The site on the putative acetyltransferase SA2342, from Bacillota, is a mostly helical surface of hydrophobic side chains with a lysine and an arginine among them. A binder has to cover that greasy surface while accommodating the charges and any exposed backbone.

Target sequence: MNVLKRIKKQIVLGLVNSVFQGTHAFGIKRTLLNCCEGIQIGMGTKIVTPIHVPGVSSLEIGENCWIGRDFSLEGNGKVHIGSNCDLAPAIVCVTGSHEIGDYNRRAGEGYNSGIGIGDGSWLGTRTIILPGIDIGKAVVIGAGSVVTKNLAEGSVYVGNPAKLMRKL

Starting design, a 75-residue minibinder: GKYKVTIKAKLTSDDGEEAYILEVENEDGEVFSGVIPADADITDIANIKRIRYNPPFLELFEDLDLEYIDEVVSI

A model of the two together, with the target as the first chain:
Amino acid sequence: MNVLKRIKKQIVLGLVNSVFQGTHAFGIKRTLLNCCEGIQIGMGTKIVTPIHVPGVSSLEIGENCWIGRDFSLEGNGKVHIGSNCDLAPAIVCVTGSHEIGDYNRRAGEGYNSGIGIGDGSWLGTRTIILPGIDIGKAVVIGAGSVVTKNLAEGSVYVGNPAKLMRKL
Amino acid sequence: GKYKVTIKAKLTSDDGEEAYILEVENEDGEVFSGVIPADADITDIANIKRIRYNPPFLELFEDLDLEYIDEVVSI
């Protein structure tokens, strides 16, 4: 991403997180975000700002989603959210991590690994999703969960680490 | 202080919401740019003070389908 595209993204994020902050102006916010390299927001999706999507990271969201306030993409990886998803406030998608290093420094070589959230999923407030996770279609995740393994479609998961609660 | 406000362009979203891209010139001749909701009161000094980005600003949004206006609407 060149310097002008990075400046544009910083300006757009500044606008949606200030002038257009909150539970309004969804169309304008979507239009502004869509002019940023690496961001694609589908028709009808409503984003409650603030939102955090740093520099070279990528965020793709399908159609007709609700993205609650304080959504955060951490790291420089890619996050894909399908259509008809409902994300409660303060969802964190962690795309960056480290290999476990030796005794002298446990945070070893850094890497990014993407995250996918399937169509129709409903994520409870303060859910944290770790790098490389694929969440299936129509998954329900309880508030405060930490997702450490891929989640099968059509099921309810809760807890830290998130465990299957029941199939729907 | 006294401000010259110019509406440079109008942005319309796919669901019909509107915003203005503005330039504001202060008494010292400094020009700042910003975006404000179309229903915001552009004569309200609080909204004028939120306009603070440096040129070039409008060129960053040339990939959008803008309606170009370039009209002075308040001083």

All structures and effects here are computed, not measured by experiment. Every mutation is in the binder and is made on the best design so far.

## Step 1: Glu17Val + Glu18Ile + Ala19Tyr + Leu64Asn

Binder Glu17 hydrogen-bonds to the backbone of target Phe26, Gly27 and Ile28, and rests against Ala25 and Ile28. Binder Glu18 grazes target Ile28, Ala19 leans on it, and Leu64 meets target Cys35. Should the binder carry these mutations, its predicted affinity falls sharply. No reliable pose emerges. Valine cannot supply glutamate's side-chain hydrogen bonds and tyrosine may be too bulky, but the causes cannot be separated.

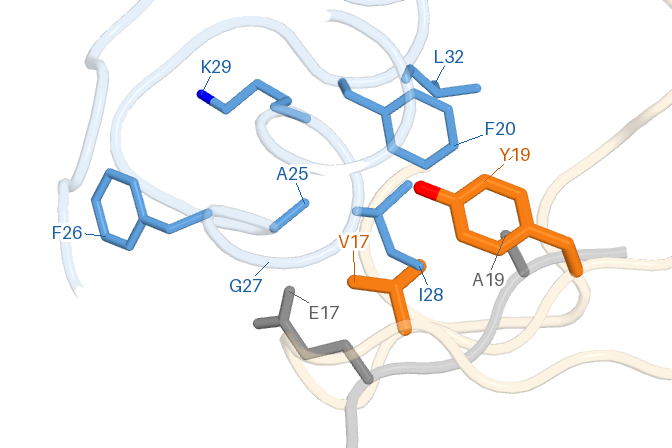
Glu17Val and Ala19Tyr laid onto the earlier pose near target Phe20 and Ala25 to Lys29, with old side chains gray, new ones orange and target residues blue. Dashes in these pictures mark polar contacts in a single prediction; the discussion ignores those that don't recur across predictions.

## Step 2: Asp14Ser + Leu64Val

Binder Asp14 forms a salt bridge with target Arg30, and Leu64 touches target Cys35. Through these mutations, the modelled affinity falls. Val64 still reaches the cysteine, but Ser14 only brushes the arginine. Losing the charge pair is a likely cost, although hydrophobic contacts also shift elsewhere.

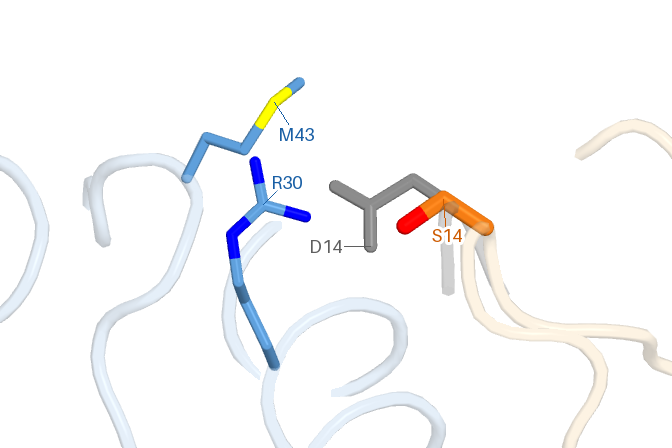
Asp14Ser with target Arg30 and Met43.

## Step 3: Leu60Met + Phe61Tyr

In the binder's second helix, Leu60 lies against target Lys8 and hydrogen-bonds to it through its own backbone. Binder Phe61 sits among target Lys8, Val12, Leu32 and Cys35. For this mutant, predicted binding is greatly diminished. Met60 touches target Lys8 and Ile11 without the hydrogen bond, and Tyr61 keeps no stable contact. A hydroxyl is probably unwelcome in this largely nonpolar spot.

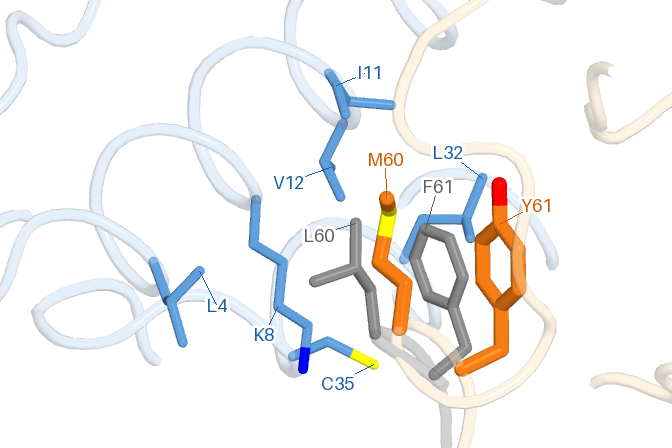
Phe61Tyr and Leu60Met with target Lys8, Ile11, Val12, Leu32 and Cys35.

## Step 4: Arg50Lys + Tyr53Leu + Phe61Arg + Leu64Lys

Binder Arg50 touches target Val19 and hydrogen-bonds to the backbone of Ser18, while Tyr53 covers target Ile11 and Leu15. Binder Phe61 and Leu64 share the patch around target Cys35. With these mutations, expected affinity drops steeply. The complex has no dependable pose, plausibly because two new positive charges face hydrophobic surface near target Lys8.

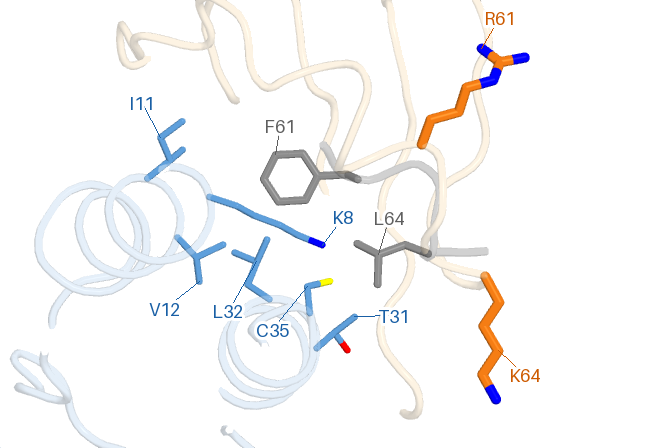
Phe61Arg and Leu64Lys with target Lys8, Val12, Leu32 and Cys35.

## Step 5: Leu11Met + Val35Phe + Arg50Phe + Asp63Met

Binder Leu11 rests on target Ile28 and Leu32, and Val35 on target Leu15 and Phe20. Binder Arg50 meets target Ser18 and Val19, and Asp63 pairs with target Lys8. Through these changes, predicted affinity falls a long way. No trustworthy pose is found. The new side chains are all hydrophobic, but they give up polar interactions and may crowd the strand face.

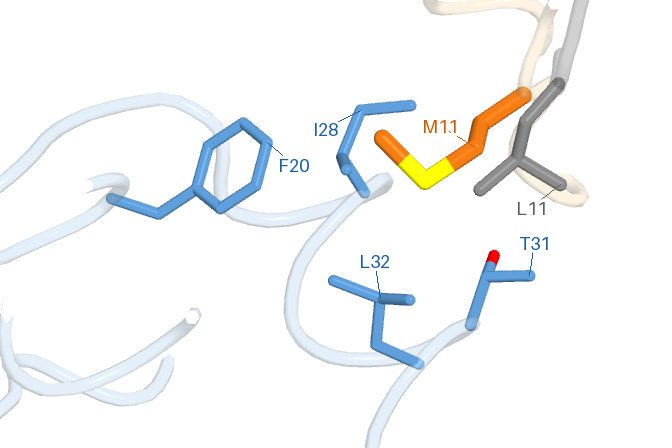
Leu11Met with target Phe20, Ile28, Thr31 and Leu32.

## Step 6: Leu11Glu + Pro37Tyr

Binder Leu11 contacts target Ile28 and Leu32, while Pro37 sits against target Phe20. This mutant's computed binding is much weaker, and its placement is unresolved. Burying a carboxylate against aliphatic side chains is probably expensive, and tyrosine may not fit where the compact proline does.

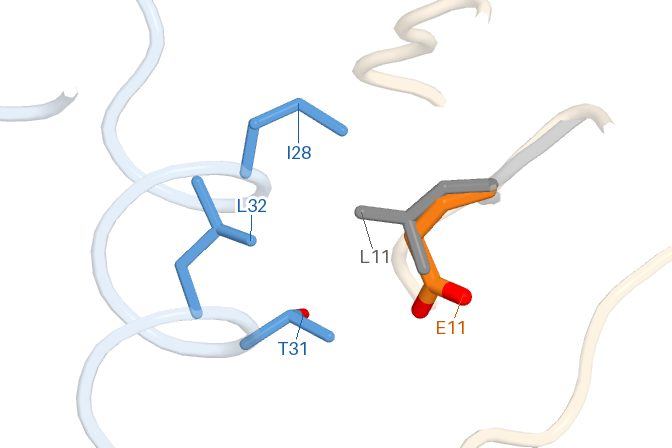
Leu11Glu laid onto the earlier pose, with target Ile28, Thr31 and Leu32.

## Step 7: Glu17Val + Phe61Glu

Binder Glu17 engages the target backbone from Phe26 to Ile28, and Phe61 fills the patch around target Val12 and Leu32. Should the binder carry both mutations, predicted affinity falls heavily. No convincing pose results. The pair removes a carboxylate from hydrogen-bond donors and places one against hydrocarbon, and either move could be responsible.

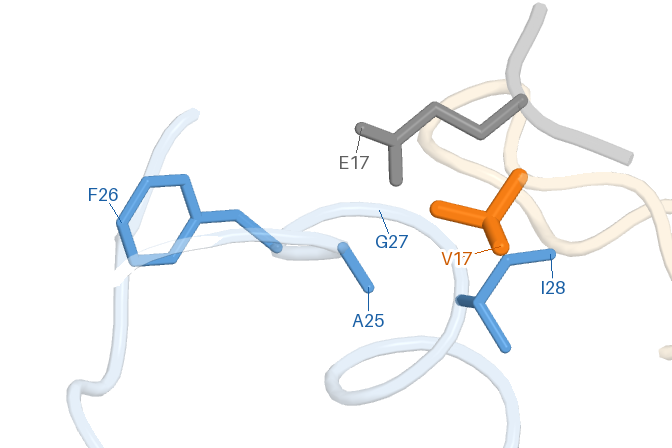
Glu17Val laid onto the earlier pose, with target Ala25, Phe26, Gly27 and Ile28.

## Step 8: Ser13Ala + Val35Ala + Ile36Gln + Ile75Val

Binder Ser13 lies against target Gly27 and Ile28, and Val35 against target Leu15 and Phe20. Binder Ile36 grazes target Val19 and Phe20, while Ile75 has no regular partner. Through these mutations, predicted affinity rises, and this becomes the best design so far.

Both alanines keep their predecessors' partners, and Gln36 just brushes target Phe20. Binder Asp15 gains a hydrogen bond to the backbone of target Gly27, while Glu17 lets go of target Ile28. Smaller side chains may let the strands settle more comfortably, though no single mutation can be credited.

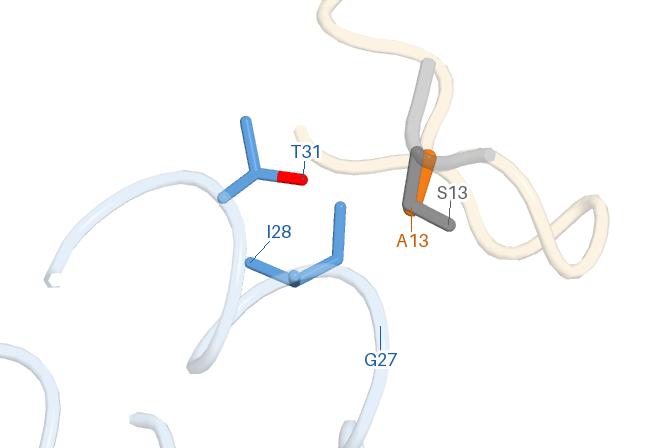
Ser13Ala with target Gly27, Ile28 and Thr31.

## Step 9: Gln36Met + Arg50Lys

Binder Gln36 skims target Phe20, and Arg50 now touches only target Val19. In this mutant, predicted binding is enhanced, and both mutations are carried forward. Met36 and Lys50 keep the same partners, so the contacts do not explain the gain. Arg50Lys also appears in step 4, a reminder that a group's outcome is no verdict on each member.

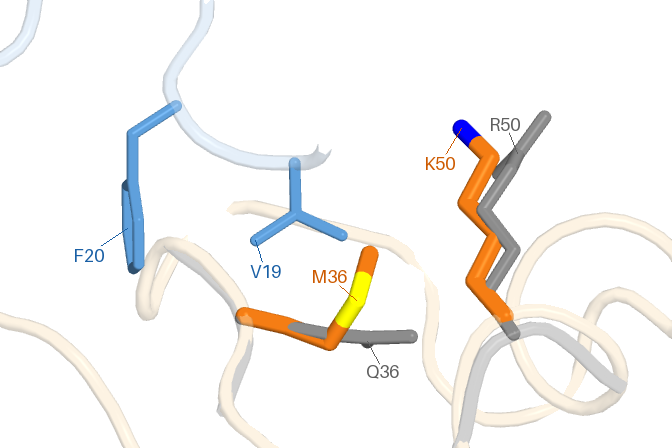
Arg50Lys and Gln36Met with target Val19 and Phe20.

## Step 10: Val31Ile + Pro56Asp

Neither binder Val31, in the third strand, nor Pro56, just before the second helix, holds a lasting contact with the target. With both replaced, modelled affinity falls. The new residues also stay clear, but binder Tyr53 loses target Leu15 while Phe61 gains target Lys8. Removing the proline may reshape the loop, though the contacts give no firm explanation.

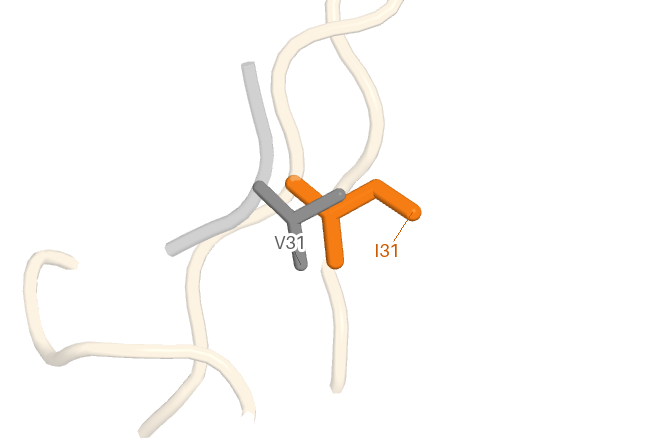
Val31Ile, with no target residue close enough to draw.

## Step 11: Ala19Trp + Ala35Val

Binder Ala19 sits against target Phe20 and Ile28, and Ala35 against target Leu15 and Phe20. Through these mutations, expected affinity falls sharply. Trp19 additionally reaches target Ala25, and Val35 trades target Leu15 for Val19. Binder Pro37 loses target Phe20, Leu11 loses target Thr31, and Asp15 loses its backbone hydrogen bond. The added bulk probably displaces the strands, so touching more target need not mean fitting better.

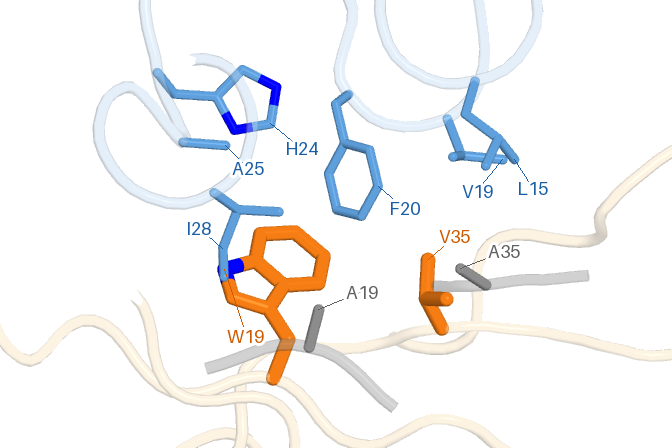
Ala19Trp and Ala35Val with target Leu15, Val19, Phe20, Ala25 and Ile28.

## Step 12: Leu11Glu + Ala13Val + Asp14Glu + Glu17Gln

Binder Leu11 covers target Ile28, Thr31 and Leu32, and Ala13 meets target Gly27 and Ile28. Binder Asp14 pairs with target Arg30, and Glu17 touches target Ala25. Predicted binding for this mutant is greatly diminished, with no reliable pose. As in step 6, a buried Glu11 is a suspect, and valine may also be too large opposite the target's glycine.

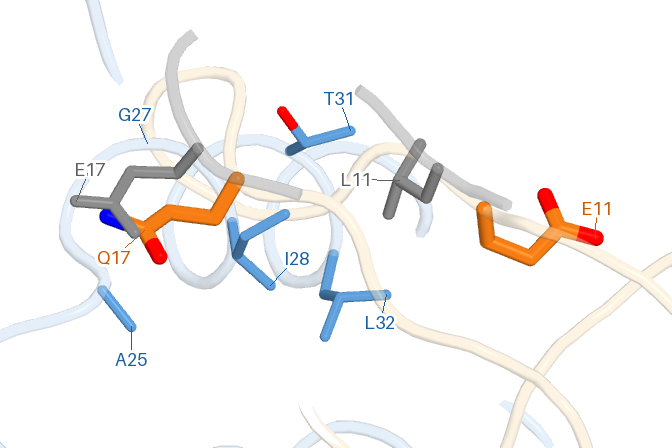
Leu11Glu and Glu17Gln laid onto the earlier pose, with target Ala25, Gly27, Ile28 and Leu32.

## Step 13: Asp44Asn + Glu62Lys

Binder Asp44 and Glu62 are loop residues without stable target contacts. Should the binder carry these mutations, its computed affinity falls. Neither replacement engages the target, yet the salt bridge from binder Asp63 to target Lys8 disappears, and Leu11 and Tyr53 lose target Leu32 and Leu15, respectively. A more positive binder may suit this site less well, particularly with a lysine beside Asp63.

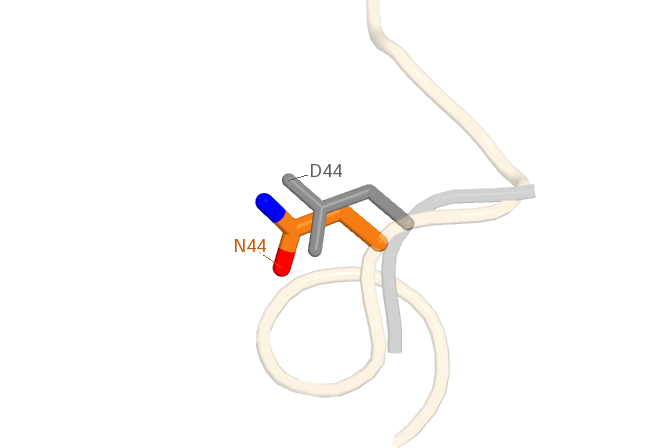
Asp44Asn, with no target residue close enough to draw.

## Step 14: Pro55Ile + Val73Ile

Binder Pro55, in the loop before the second helix, and Val73, in the fourth strand, have no consistent target partners. Through these mutations, predicted affinity rises, giving a new best design so far. Ile55 grazes target Ile11, while Ile73 stays away. Binder Leu60 gains target Ile11 and Phe61 gains target Lys8, although Leu11 loses target Leu32. The second helix may be seating better, but the two mutations are not tested separately.

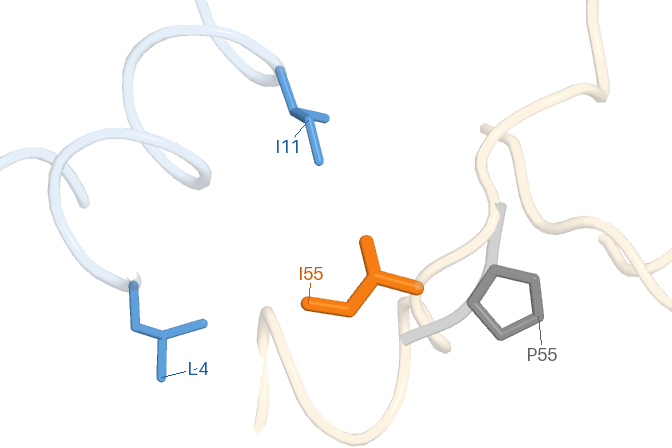
Pro55Ile with target Leu4 and Ile11.

## Step 15: Gly1Ser + Ala13Ser + Ala35Val + Lys50Phe

Binder Gly1 is clear of the target. Ala13 meets target Gly27 and Ile28, Ala35 meets target Leu15 and Phe20, and Lys50 meets target Val19. This mutant's predicted binding is much diminished. Ser13 and Val35 keep those partners, but Phe50 loses the valine. Binder Glu17 takes over from Asp15 in hydrogen-bonding to the target backbone. Undoing both alanines may contribute, as may the lost contact at position 50.

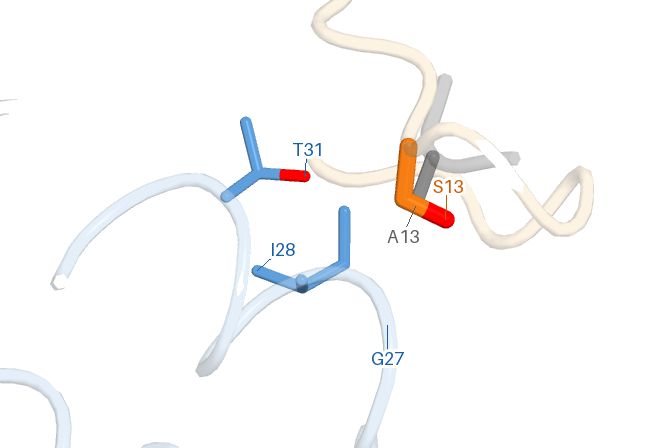
Ala13Ser with target Gly27, Ile28 and Thr31.

## Step 16: Lys8Arg + Ala13Ser + Lys50Phe + Tyr53Thr

The binder's own Lys8 has no regular target contact. Binder Ala13 faces target Gly27 and Ile28, Lys50 touches target Val19, and Tyr53 touches target Ile11. With these mutations, modelled affinity falls. Ser13 keeps its partners, while Arg8, Phe50 and Thr53 have none, which probably leaves hydrophobic surface uncovered. Glu17 again replaces Asp15 at the target backbone, hinting that nearby position 13 influences which acid binds there.

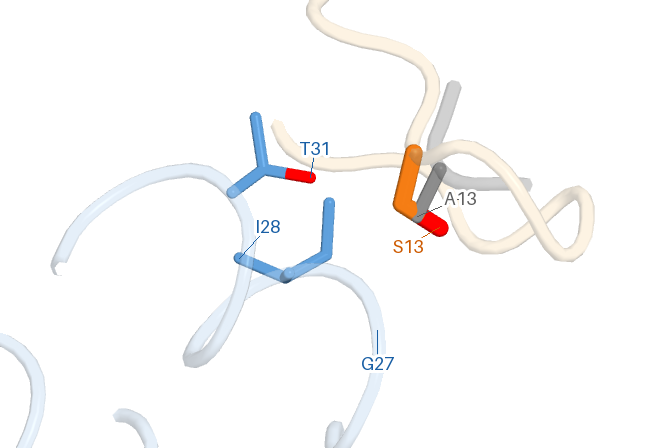
Ala13Ser beside target Gly27, Ile28 and Thr31.

## Step 17: Tyr53Val + Leu60Met

Binder Tyr53 and Leu60 both rest on target Ile11, and Leu60 also touches and hydrogen-bonds to target Lys8. Through these mutations, predicted affinity falls steeply. Val53 keeps its contact, but Met60 only brushes target Leu4 and Lys8. The Asp63 salt bridge goes, and binder Lys50 and Phe57 lose target Val19 and Leu15, respectively. As in step 3, Met60 lacks the backbone hydrogen bond, suggesting that leucine positions this helix better.

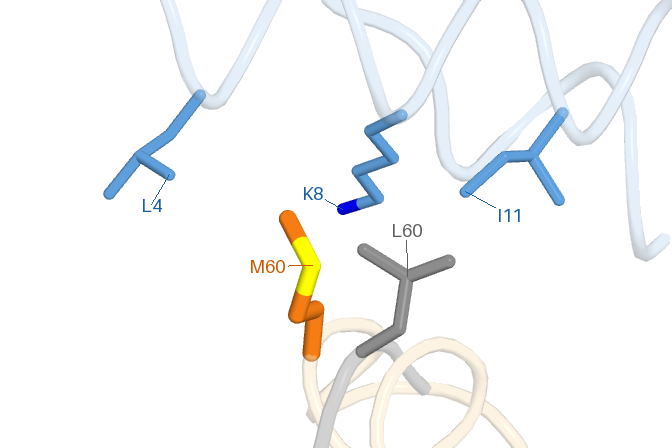
Leu60Met with target Leu4, Lys8 and Ile11.

## Step 18: Glu17Gly + Phe57Met + Phe61Tyr + Asp63Glu

Binder Glu17 touches target Ala25, Phe57 covers target Ile11 and Leu15, Phe61 meets target Lys8, Val12 and Leu32, and Asp63 pairs with target Lys8. Expected binding for this mutant is greatly diminished. Glu63 keeps the salt bridge and reaches target Cys35, but Gly17 only grazes target Ile28 and Met57 retains just target Ile11. Tyr61 again has no stable contact, and Leu60 shifts and loses its hydrogen bond. The hydroxyl remains a plausible culprit.

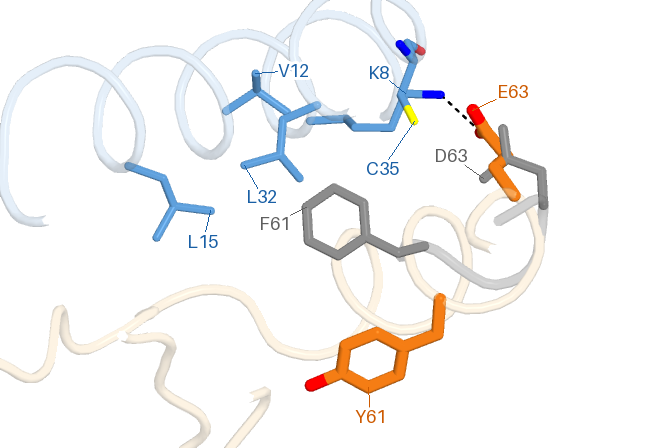
Phe61Tyr and Asp63Glu with target Lys8, Val12, Leu15, Leu32 and Cys35.

## What this target wants

The best design overall comes from step 14 and carries Ser13Ala + Val35Ala + Ile36Met + Arg50Lys + Pro55Ile + Val73Ile + Ile75Val. Its modelled interface is confident, and it is predicted to bind far better than the start.

Final design: GKYKVTIKAKLTADDGEEAYILEVENEDGEVFSGAMPADADITDIANIKKIRYNIPFLELFEDLDLEYIDEVISV

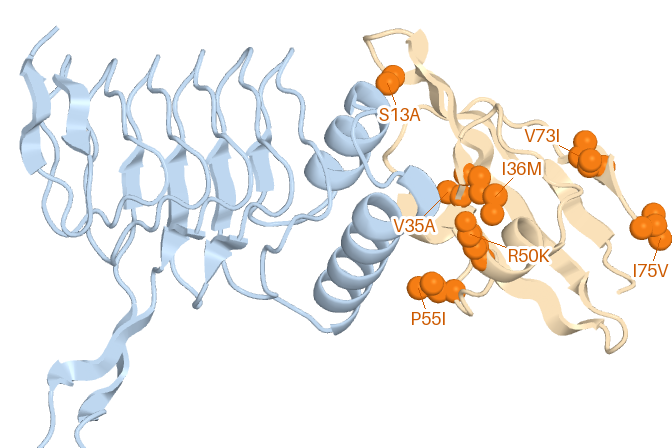
The whole final complex, with the target pale blue, the binder pale orange and side chains that differ from the start as orange spheres.

Because mutations come in groups, preferences at single positions are inferences. On the binder's strands, the predictions favor a compact nonpolar face: Leu11 against target Ile28 and Thr31, alanines at 13, 19 and 35 against target Gly27, Ile28, Phe20 and Leu15, and Pro37 beside target Phe20.

Along the neighboring helices and loops, they favor larger hydrophobic side chains. Binder Tyr53, Phe57, Leu60 and Phe61 together cover target Lys8, Ile11, Val12, Leu15 and Leu32, while Leu64 meets target Thr31 and Cys35, and Lys50 lies against target Val19. Acids suit the polar spots, with binder Asp14 at target Arg30, Asp15 at the backbone of target Gly27, and Asp63 at target Lys8.

The predictions argue against charges at binder positions 11 and 61, tyrosine at 61, methionine at 60, and aromatic bulk at 19, 35, 37 or 50. They also caution against removing acids, even ones that do not touch the target.